# Substitutions in a minibinder against a Phaseoleae ADP-ribosyl cyclase

The starting design was a helical minibinder of 76 residues, modelled against an ADP-ribosyl cyclase/cyclic ADP-ribose hydrolase from Phaseoleae, possibly a single domain of it.

Target: MEFASSSFLTSEPHFIHDVFINFGGEDIGRRFVSHLHSVLLQAQVKTFISQENLQQGMKVEEHIRAIGGTKITIIVFSKSYAESTCCLLELEKIIECHQTFGQIVLPVFYEIDPLDVRHQKDDFGKALEEAAHKIYSAEQVEHALSSWSHALTTTAGMTGWDIRDFRGQKLILSRKCID

Starting binder: MAFGPFPDEQLEAFLAAVFSMEDEAERQRHFAVLNILNGNDPELERLFREALGRRELSAREKARRVVELYRRARAQ

Predicted starting complex, target first:
Amino acid sequence: MEFASSSFLTSEPHFIHDVFINFGGEDIGRRFVSHLHSVLLQAQVKTFISQENLQQGMKVEEHIRAIGGTKITIIVFSKSYAESTCCLLELEKIIECHQTFGQIVLPVFYEIDPLDVRHQKDDFGKALEEAAHKIYSAEQVEHALSSWSHALTTTAGMTGWDIRDFRGQKLILSRKCID
Amino acid sequence: MAFGPFPDEQLEAFLAAVFSMEDEAERQRHFAVLNILNGNDPELERLFREALGRRELSAREKARRVVELYRRARAQ
């Protein structure tokens, strides 16, 4: 079935990219995300990469709009993830898109225990609290943490990929790790 | 790295959306994301290709078939 025209007669969400990669930390960007992007590019997957939420010349609002125009979001959880307030703001948009139009969310756990993300434990939890205090007043912090905690628990409870052995051996432990 | 059998509804919904795409190149790109993250498991790709060739099945029926057969293959 062929549509007559999309420029004047119909208005549908314009998906600019196939994939949005949500991640935090320059180290994870060099070590893993660049490799993932390269493999996706070879498969001609149109990918938007969130390298740094504070990247030169690009505002968080542009990342938020890109998420809304993407069918698949890959979330790369790492020890550095919660250190980026922009990643956490993007996560809010990702959950919204998942709930409103069924955006596909694919969590990847890079050198981090999924349970640490799901339960916001130890250093991950400390980084999450610090991120909230960076951008919210004392009255807002509890609400922000509750919102982010819910999003993290939801996404880290999804079926995902655990990258503990890069040389191609894979372990999916989300069910075992959760229980 | 592999898809877990839980939750199957998300995998099925993803595949149903992919099978619903009229553009062959778009279908292939979106399946490639899943396949790459799954480590390019030949069984998943084989089941996807087999289901794509079943013109009598709806997109949702194709997705369900892939999920059921893949889970069975990996439960062993």
């Amino acid at each position: 079935m062929e549509f007559a025209s999309s420029s004047f007669l119909t208005s549908e969400p314009h998906f600019i990219h196939d994939v949005f990669i949500n991640f935090g930390g320059e180290d994870i960007g060099r070590r893993f995300v660049s490799h993932l992007h390269s493999v996706l590019l070879q498969a001609q997957v149109k990918t938007f990469i969130s390298q740094e939420n504070l990247q030169q010349g690009m505002k968080v609002e542009e990342h938020i709009r890109a998420i809304g125009g993407t069918k698949i979001t890959i979330i790369v959880f790492s020890k550095s993830y919660a250190e980026s307030t922009c990643c956490l703001l993007e996560l809010e948009k990702i959950i919204e898109c998942h709930q409103t139009f069924g955006q596909i969310v694919l969590p990847v756990f890079y050198e981090i225990d999924p349970l640490d993300v799901r339960h916001q434990k130890d250093d991950f939890g400390k980084a999450l609290e610090e991120a909230a205090h960076k951008i919210y007043s004392a009255e807002q912090v509890e609400h922000a943490l509750s919102s982010w905690s819910h999003a993290l628990t939801t996404t880290a409870g999804m079926t995902g990929w655990d990258i503990r052995d890069f040389r191609g051996q894979k372990l999916i432990l989300s069910r075992k790790c959760i229980d | 790295m592999a898809f877990g059998p839980f939750p199957d509804e998300q995998l099925e919904a993803f595949l149903a959306a992919v099978f619903s795409m009229e553009d062959e190149a778009e279908r292939q790109r979106h399946f490639a994301v899943l396949n790459i993250l799954n480590g390019n498991d030949p069984e998943l790709e084989r089941l996807f290709r087999e289901a794509l060739g079943r013109r009598e099945l709806s997109a949702r029926e194709k997705a369900r078939r892939v999920v059921e057969l893949y889970r069975r293959a990996r439960a062993q």

The binder's N-terminal loop laid M1 against target K170 and I172, F3 against target W161, and P7 against target T159. From helix 1, F14 reached target I72 and I104. Helix 2 set V33, I36 and L37 on hydrophobic surface, while its E26 and R29 formed salt bridges with target K71 and D18, respectively.

Every structure and binding outcome here was computed, not measured. Each step modified the best design so far, called the reference, and was compared with it.

## Step 1: E26H

Binder E26, in helix 2, was paired with target K71. Histidine there made a poorer predicted binder, and the reference stayed. The variant could not be placed reliably, perhaps because a mostly neutral ring cannot replace a salt bridge.

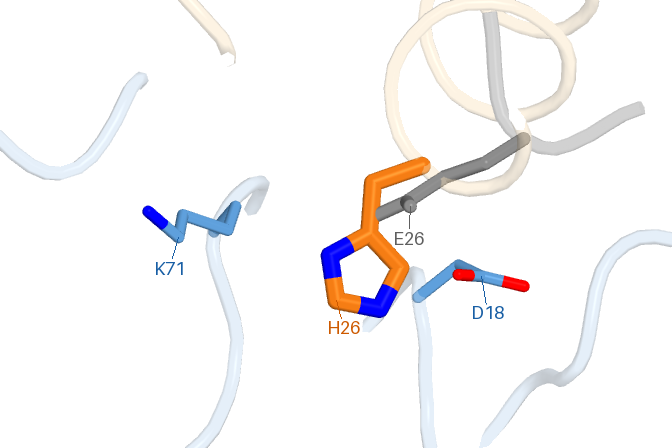
E26H near target D18 and K71, with the old side chain gray, the new one orange and target residues blue. Only one of the repeated predictions is pictured each time, with dashes for its possible hydrogen bonds; the description keeps to bonds found in a majority of the models.

## Step 2: A2R/A51V

Binder A2 grazed target I172, while A51 in helix 3 had no consistent target contact. The pair was superior by the score and became the reference. In a shifted pose, R2 formed a backbone-to-backbone hydrogen bond with target L171, and binder F3 reached target L36. V51 still lacked a steady partner, which suggests a benefit from reseating the loop, though neither substitution was tested alone.

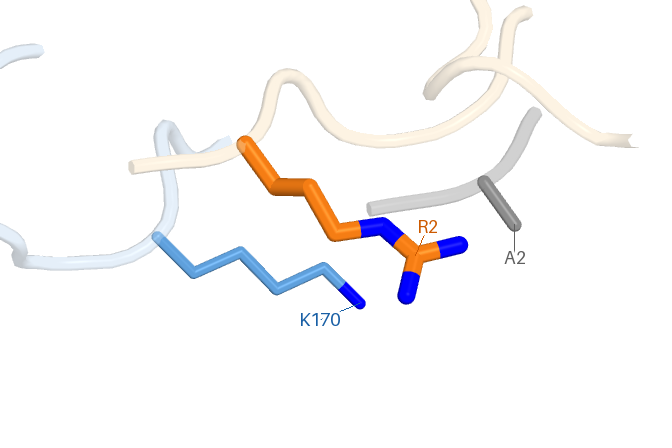
A2R near target K170, with the old binder laid onto the new pose.

## Step 3: G4N

The backbone of binder G4 was hydrogen-bonded to that of target L171. With asparagine, the design was expected to be a much weaker binder and was dropped. No dependable pose emerged; the loop may need glycine's small size or backbone freedom.

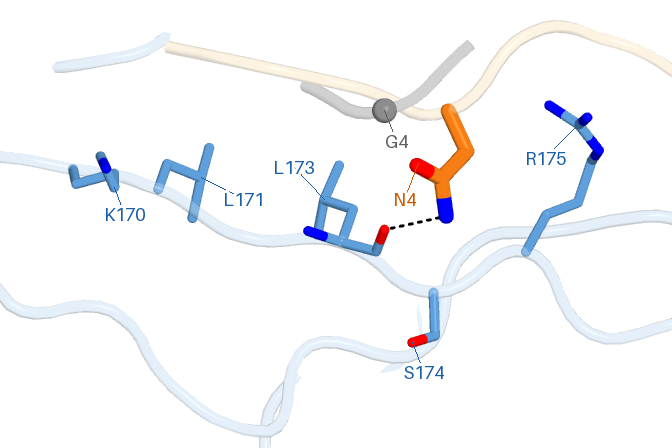
G4N beside target K170, L171, L173, S174 and R175.

## Step 4: M1D

In the reference, binder M1 rested against target H35, F166 and L171. Aspartate proved far inferior by the score. Its binding mode was uncertain, and a short, charged side chain probably suits these largely nonpolar neighbours poorly.

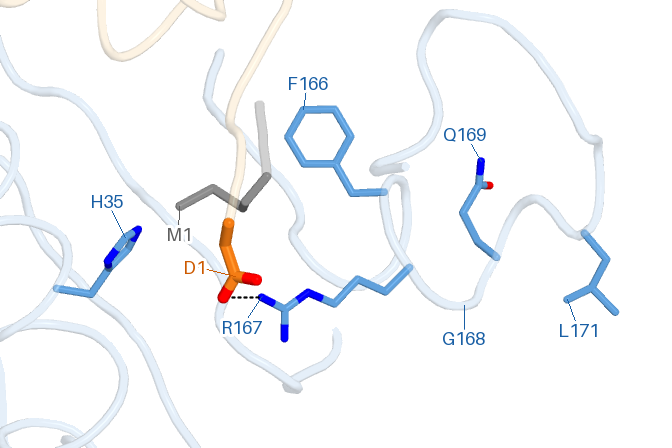
M1D with surrounding target residues, including H35, F166 and L171.

## Step 5: Q10L/R29Y

Binder Q10 in helix 1 touched target T159, and R29 in helix 2 formed a salt bridge with target D18, close to the like charge of target K46. The result was a much poorer predicted binder, without a reliable placement. Losing the salt bridge is a plausible cause, but Q10L may have contributed.

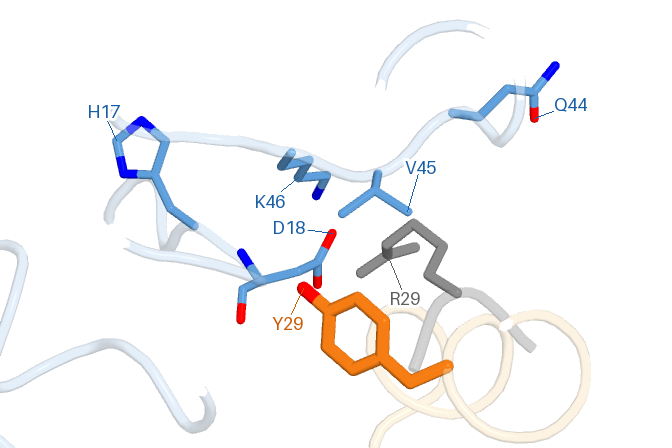
R29Y near target D18, Q44, V45 and K46, with the variant laid onto the earlier pose.

## Step 6: P5D

Binder P5, in the N-terminal loop, only brushed target L173. The aspartate variant was far inferior by the score and had no well-defined pose. So light a contact hardly explains this; proline may instead have held the loop in shape.

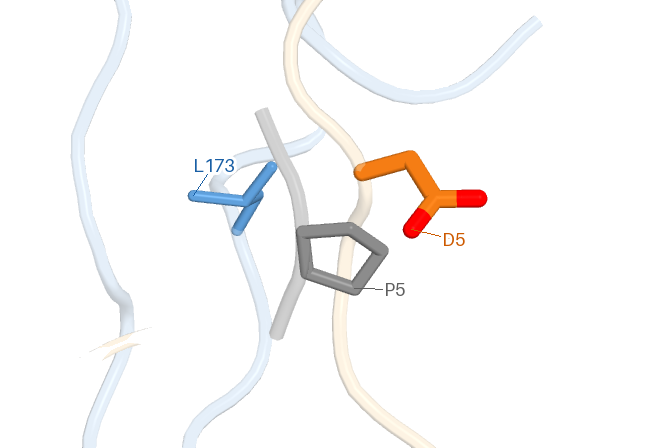
P5D near target L173, with the variant superposed on the earlier pose.

## Step 7: F6M

The ring of binder F6, also in that loop, lay against target W161. A much weaker binder was expected with methionine, so phenylalanine stayed. M6 still touched W161, and the shifted pose added contacts from binder Q10 and L37. These do not account for the loss, although aromatic packing may matter here.

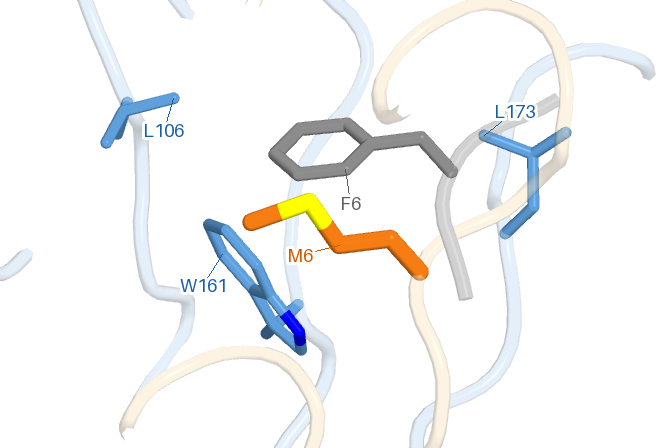
F6M among target L106, W161 and L173.

## Step 8: M1Q

Glutamine replaced binder M1, the loop residue against target H35, F166 and L171. This gave a much poorer predicted binder whose position was unresolved. Since glutamine is neutral and close to methionine in length, the site probably favors nonpolar character.

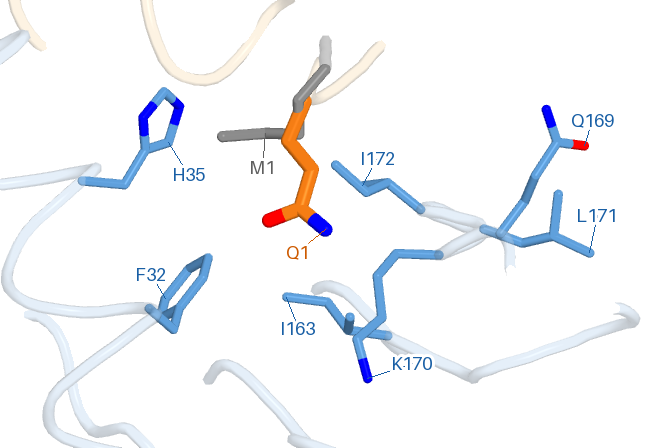
M1Q with nearby target residues, including F32, H35, I163 and L171.

## Step 9: F3Y/M21I

Binder F3 nestled among target F32, L36, W161 and L171, while M21, in the loop after helix 1, skimmed target K71. Together the substitutions were far inferior by the score. No trustworthy pose resulted. A hydroxyl may be unwelcome in that hydrophobic pocket, but the two effects were not separated.

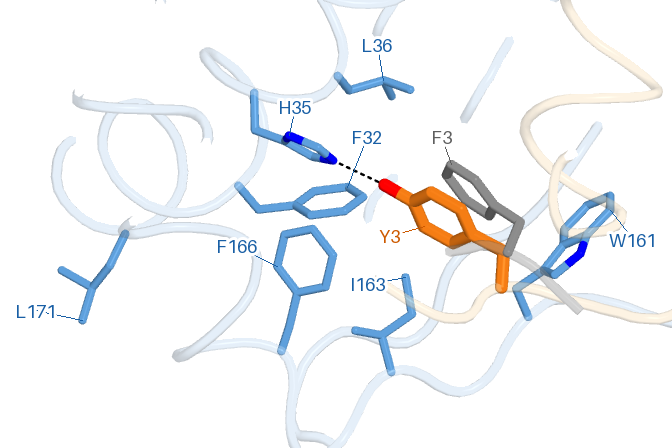
F3Y amid target residues including F32, H35, L36, W161 and L171.

## Step 10: P7S/H30Q

Binder P7 in the loop contacted target T159 and L173, and H30 in helix 2 contacted target D18 and I72. The variant was expected to be a much weaker binder. It could not be positioned with confidence, possibly reflecting a looser loop, lost ring packing, or both.

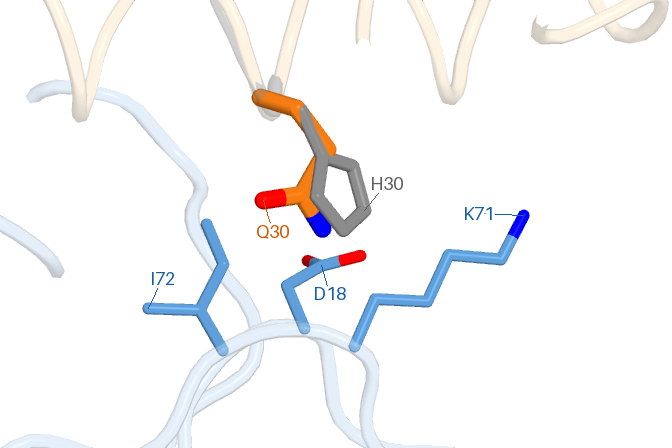
H30Q near target D18, K71 and I72, with the variant overlaid on the earlier pose.

## Step 11: M1W/R2Y

Binder M1 sat against target H35, F166 and L171, and R2 bonded to the L171 backbone. Two aromatic replacements made a much poorer predicted binder, leaving the reference unchanged. The pose was uncertain; the rings may have been too bulky for the loop to seat.

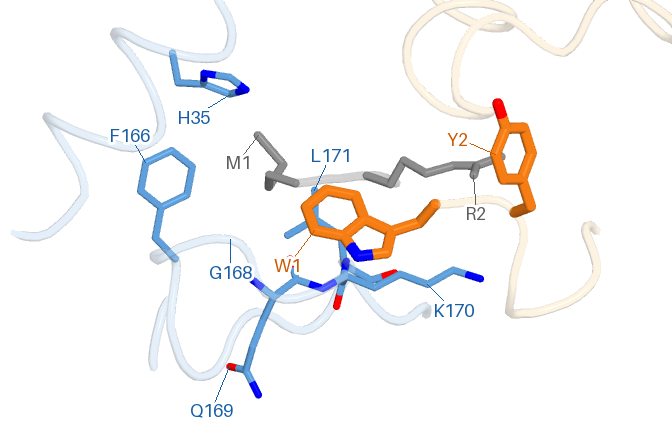
M1W/R2Y near target H35, F166 and L171, with the variant laid onto the earlier pose.

## Step 12: F3Y/E26R

Binder F3 occupied the pocket of target F32, L36, W161 and L171, and binder E26 paired with target K71. This combination was inferior by the score and was not kept. Y3 retained F32 and L171 and hydrogen-bonded to target H35, but lost L36 and W161. R26 only grazed target I16, D18 and K71. Lost pocket packing and the broken salt bridge may have outweighed new contacts from binder Q10, M21 and V33.

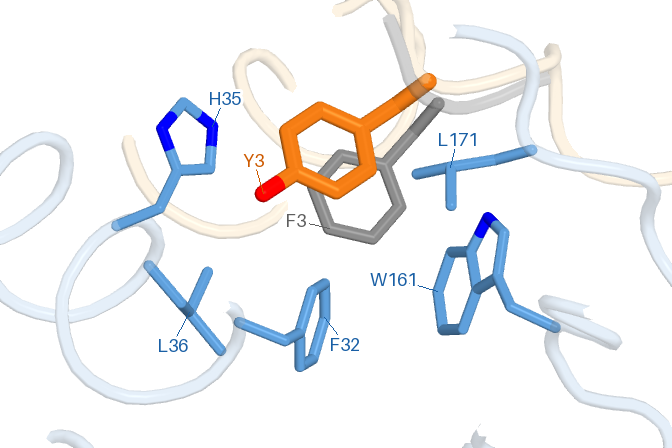
F3Y with target F32, H35, L36, W161 and L171.

## Step 13: L37F

Binder L37, in helix 2, leaned on target W161. Phenylalanine made a much better predicted binder and joined A2R/A51V in the reference. F37 contacted target L36, I74, L106 and W161, and its backbone hydrogen-bonded to W161. Binder F6 also gained target L106. The larger ring probably filled hydrophobic space that leucine had left open.

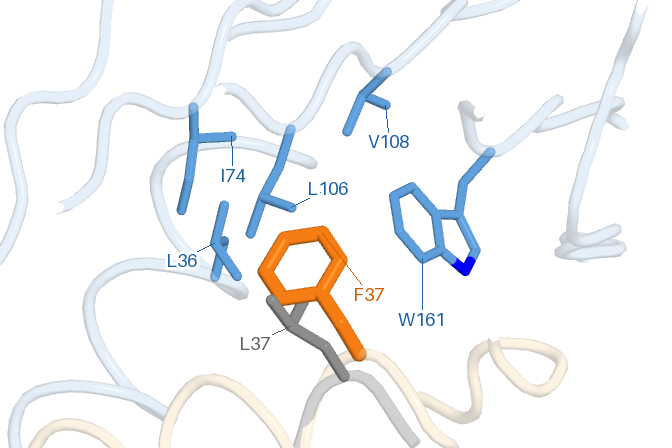
L37F among target L36, I74, L106, V108 and W161.

## Step 14: F14K

Binder F14, in helix 1, rested on target I104. Lysine was far inferior by the score and was discarded. The binder adopted a different pose, with K14 along target I104 and L106 and hydrogen-bonded to the backbone of target V105 and T159. Those bonds probably could not repay losing the ring and placing a charge on nonpolar surface.

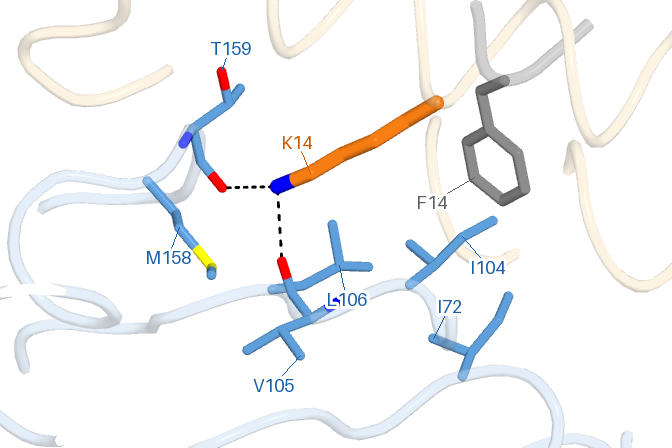
F14K near target I72, I104, V105, L106, M158 and T159.

## Step 15: M1K/Q10T

Binder M1 now contacted target F32, H35 and I172, and binder Q10 touched target T159. The double substitution was expected to be a much weaker binder, so the reference held. In a shifted pose, T10 hydrogen-bonded to T159 and binder R29 gained target V45, but K1 had no stable contact and binder F3 lost target F32. Loosening of the N-terminus would fit the other M1 variants, though Q10T cannot be excluded.

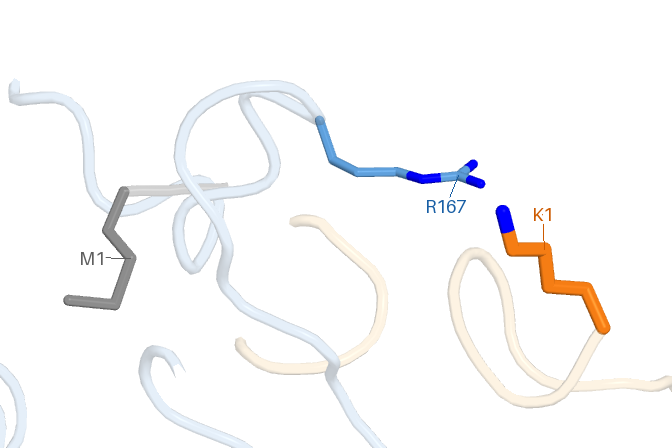
M1K near target R167, with the old binder laid onto the new pose.

## Step 16: A17R/M21I

Binder A17 in helix 1 lightly touched target I104, and binder M21 lay against target K71. The pair was superior by the score and was carried forward. R17 lay along target G102 and I104 and hydrogen-bonded to the G102 backbone, while I21 only brushed K71. Binder H30 gained a hydrogen bond to target D18 and contact with K71, although binder E26 neared the like charge of D18. Arginine's reach plausibly helped, but neither substitution was isolated.

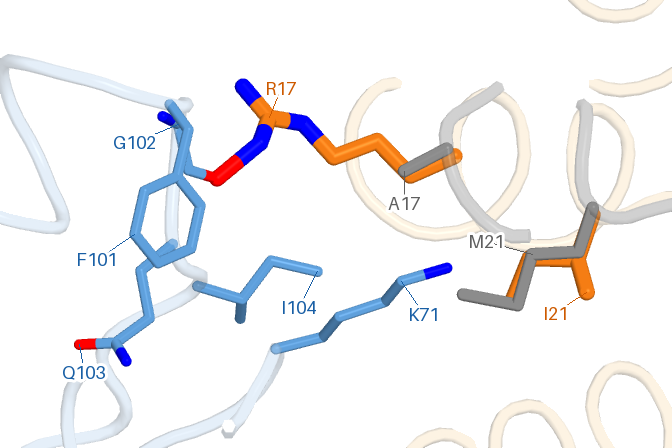
A17R/M21I with target K71, F101, G102, Q103 and I104.

## Final design: A2R/A17R/M21I/L37F/A51V

The best design overall was a much better predicted binder than the start, with a confidently modelled interface.

Final binder: MRFGPFPDEQLEAFLARVFSIEDEAERQRHFAVLNIFNGNDPELERLFREVLGRRELSAREKARRVVELYRRARAQ

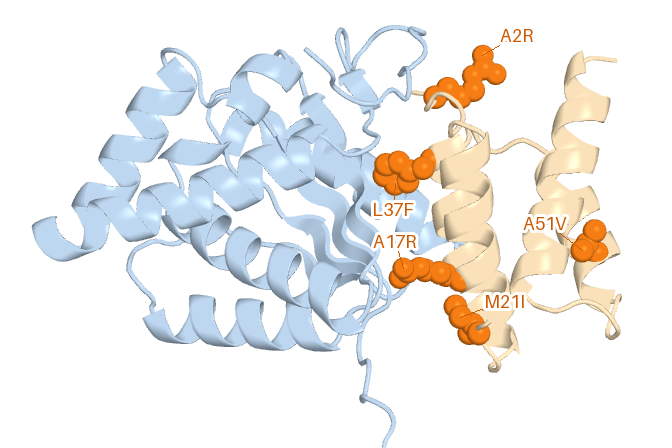
The final complex, with the target pale blue, the binder pale orange and side chains that differ from the start as orange spheres.

The predictions favored aromatic side chains on the target's hydrophobic face: binder F3 and F6 around target W161, F14 over target I72, I104 and L106, and F37 reaching target L36, I74, L106 and V108. Binder V33 and I36 extended this nonpolar patch but were never varied. The N-terminal loop fared best with methionine at position 1, glycine at 4 and proline at 5, with the backbone of R2 and G4 finally bonded to target I172.

At the rim, the predictions favored complementary polar groups: an acid at binder position 26 for target K71, arginine at 29 and histidine at 30 for target D18, and possibly a long hydrogen-bond donor at 17 for target G102. Of these, only position 26 was tested alone. They disfavored polar or charged replacements for binder M1 and F14, methionine for F6, changes to G4 or P5, and both variants carrying F3Y. New hydrogen bonds did not rescue variants that gave up hydrophobic anchors.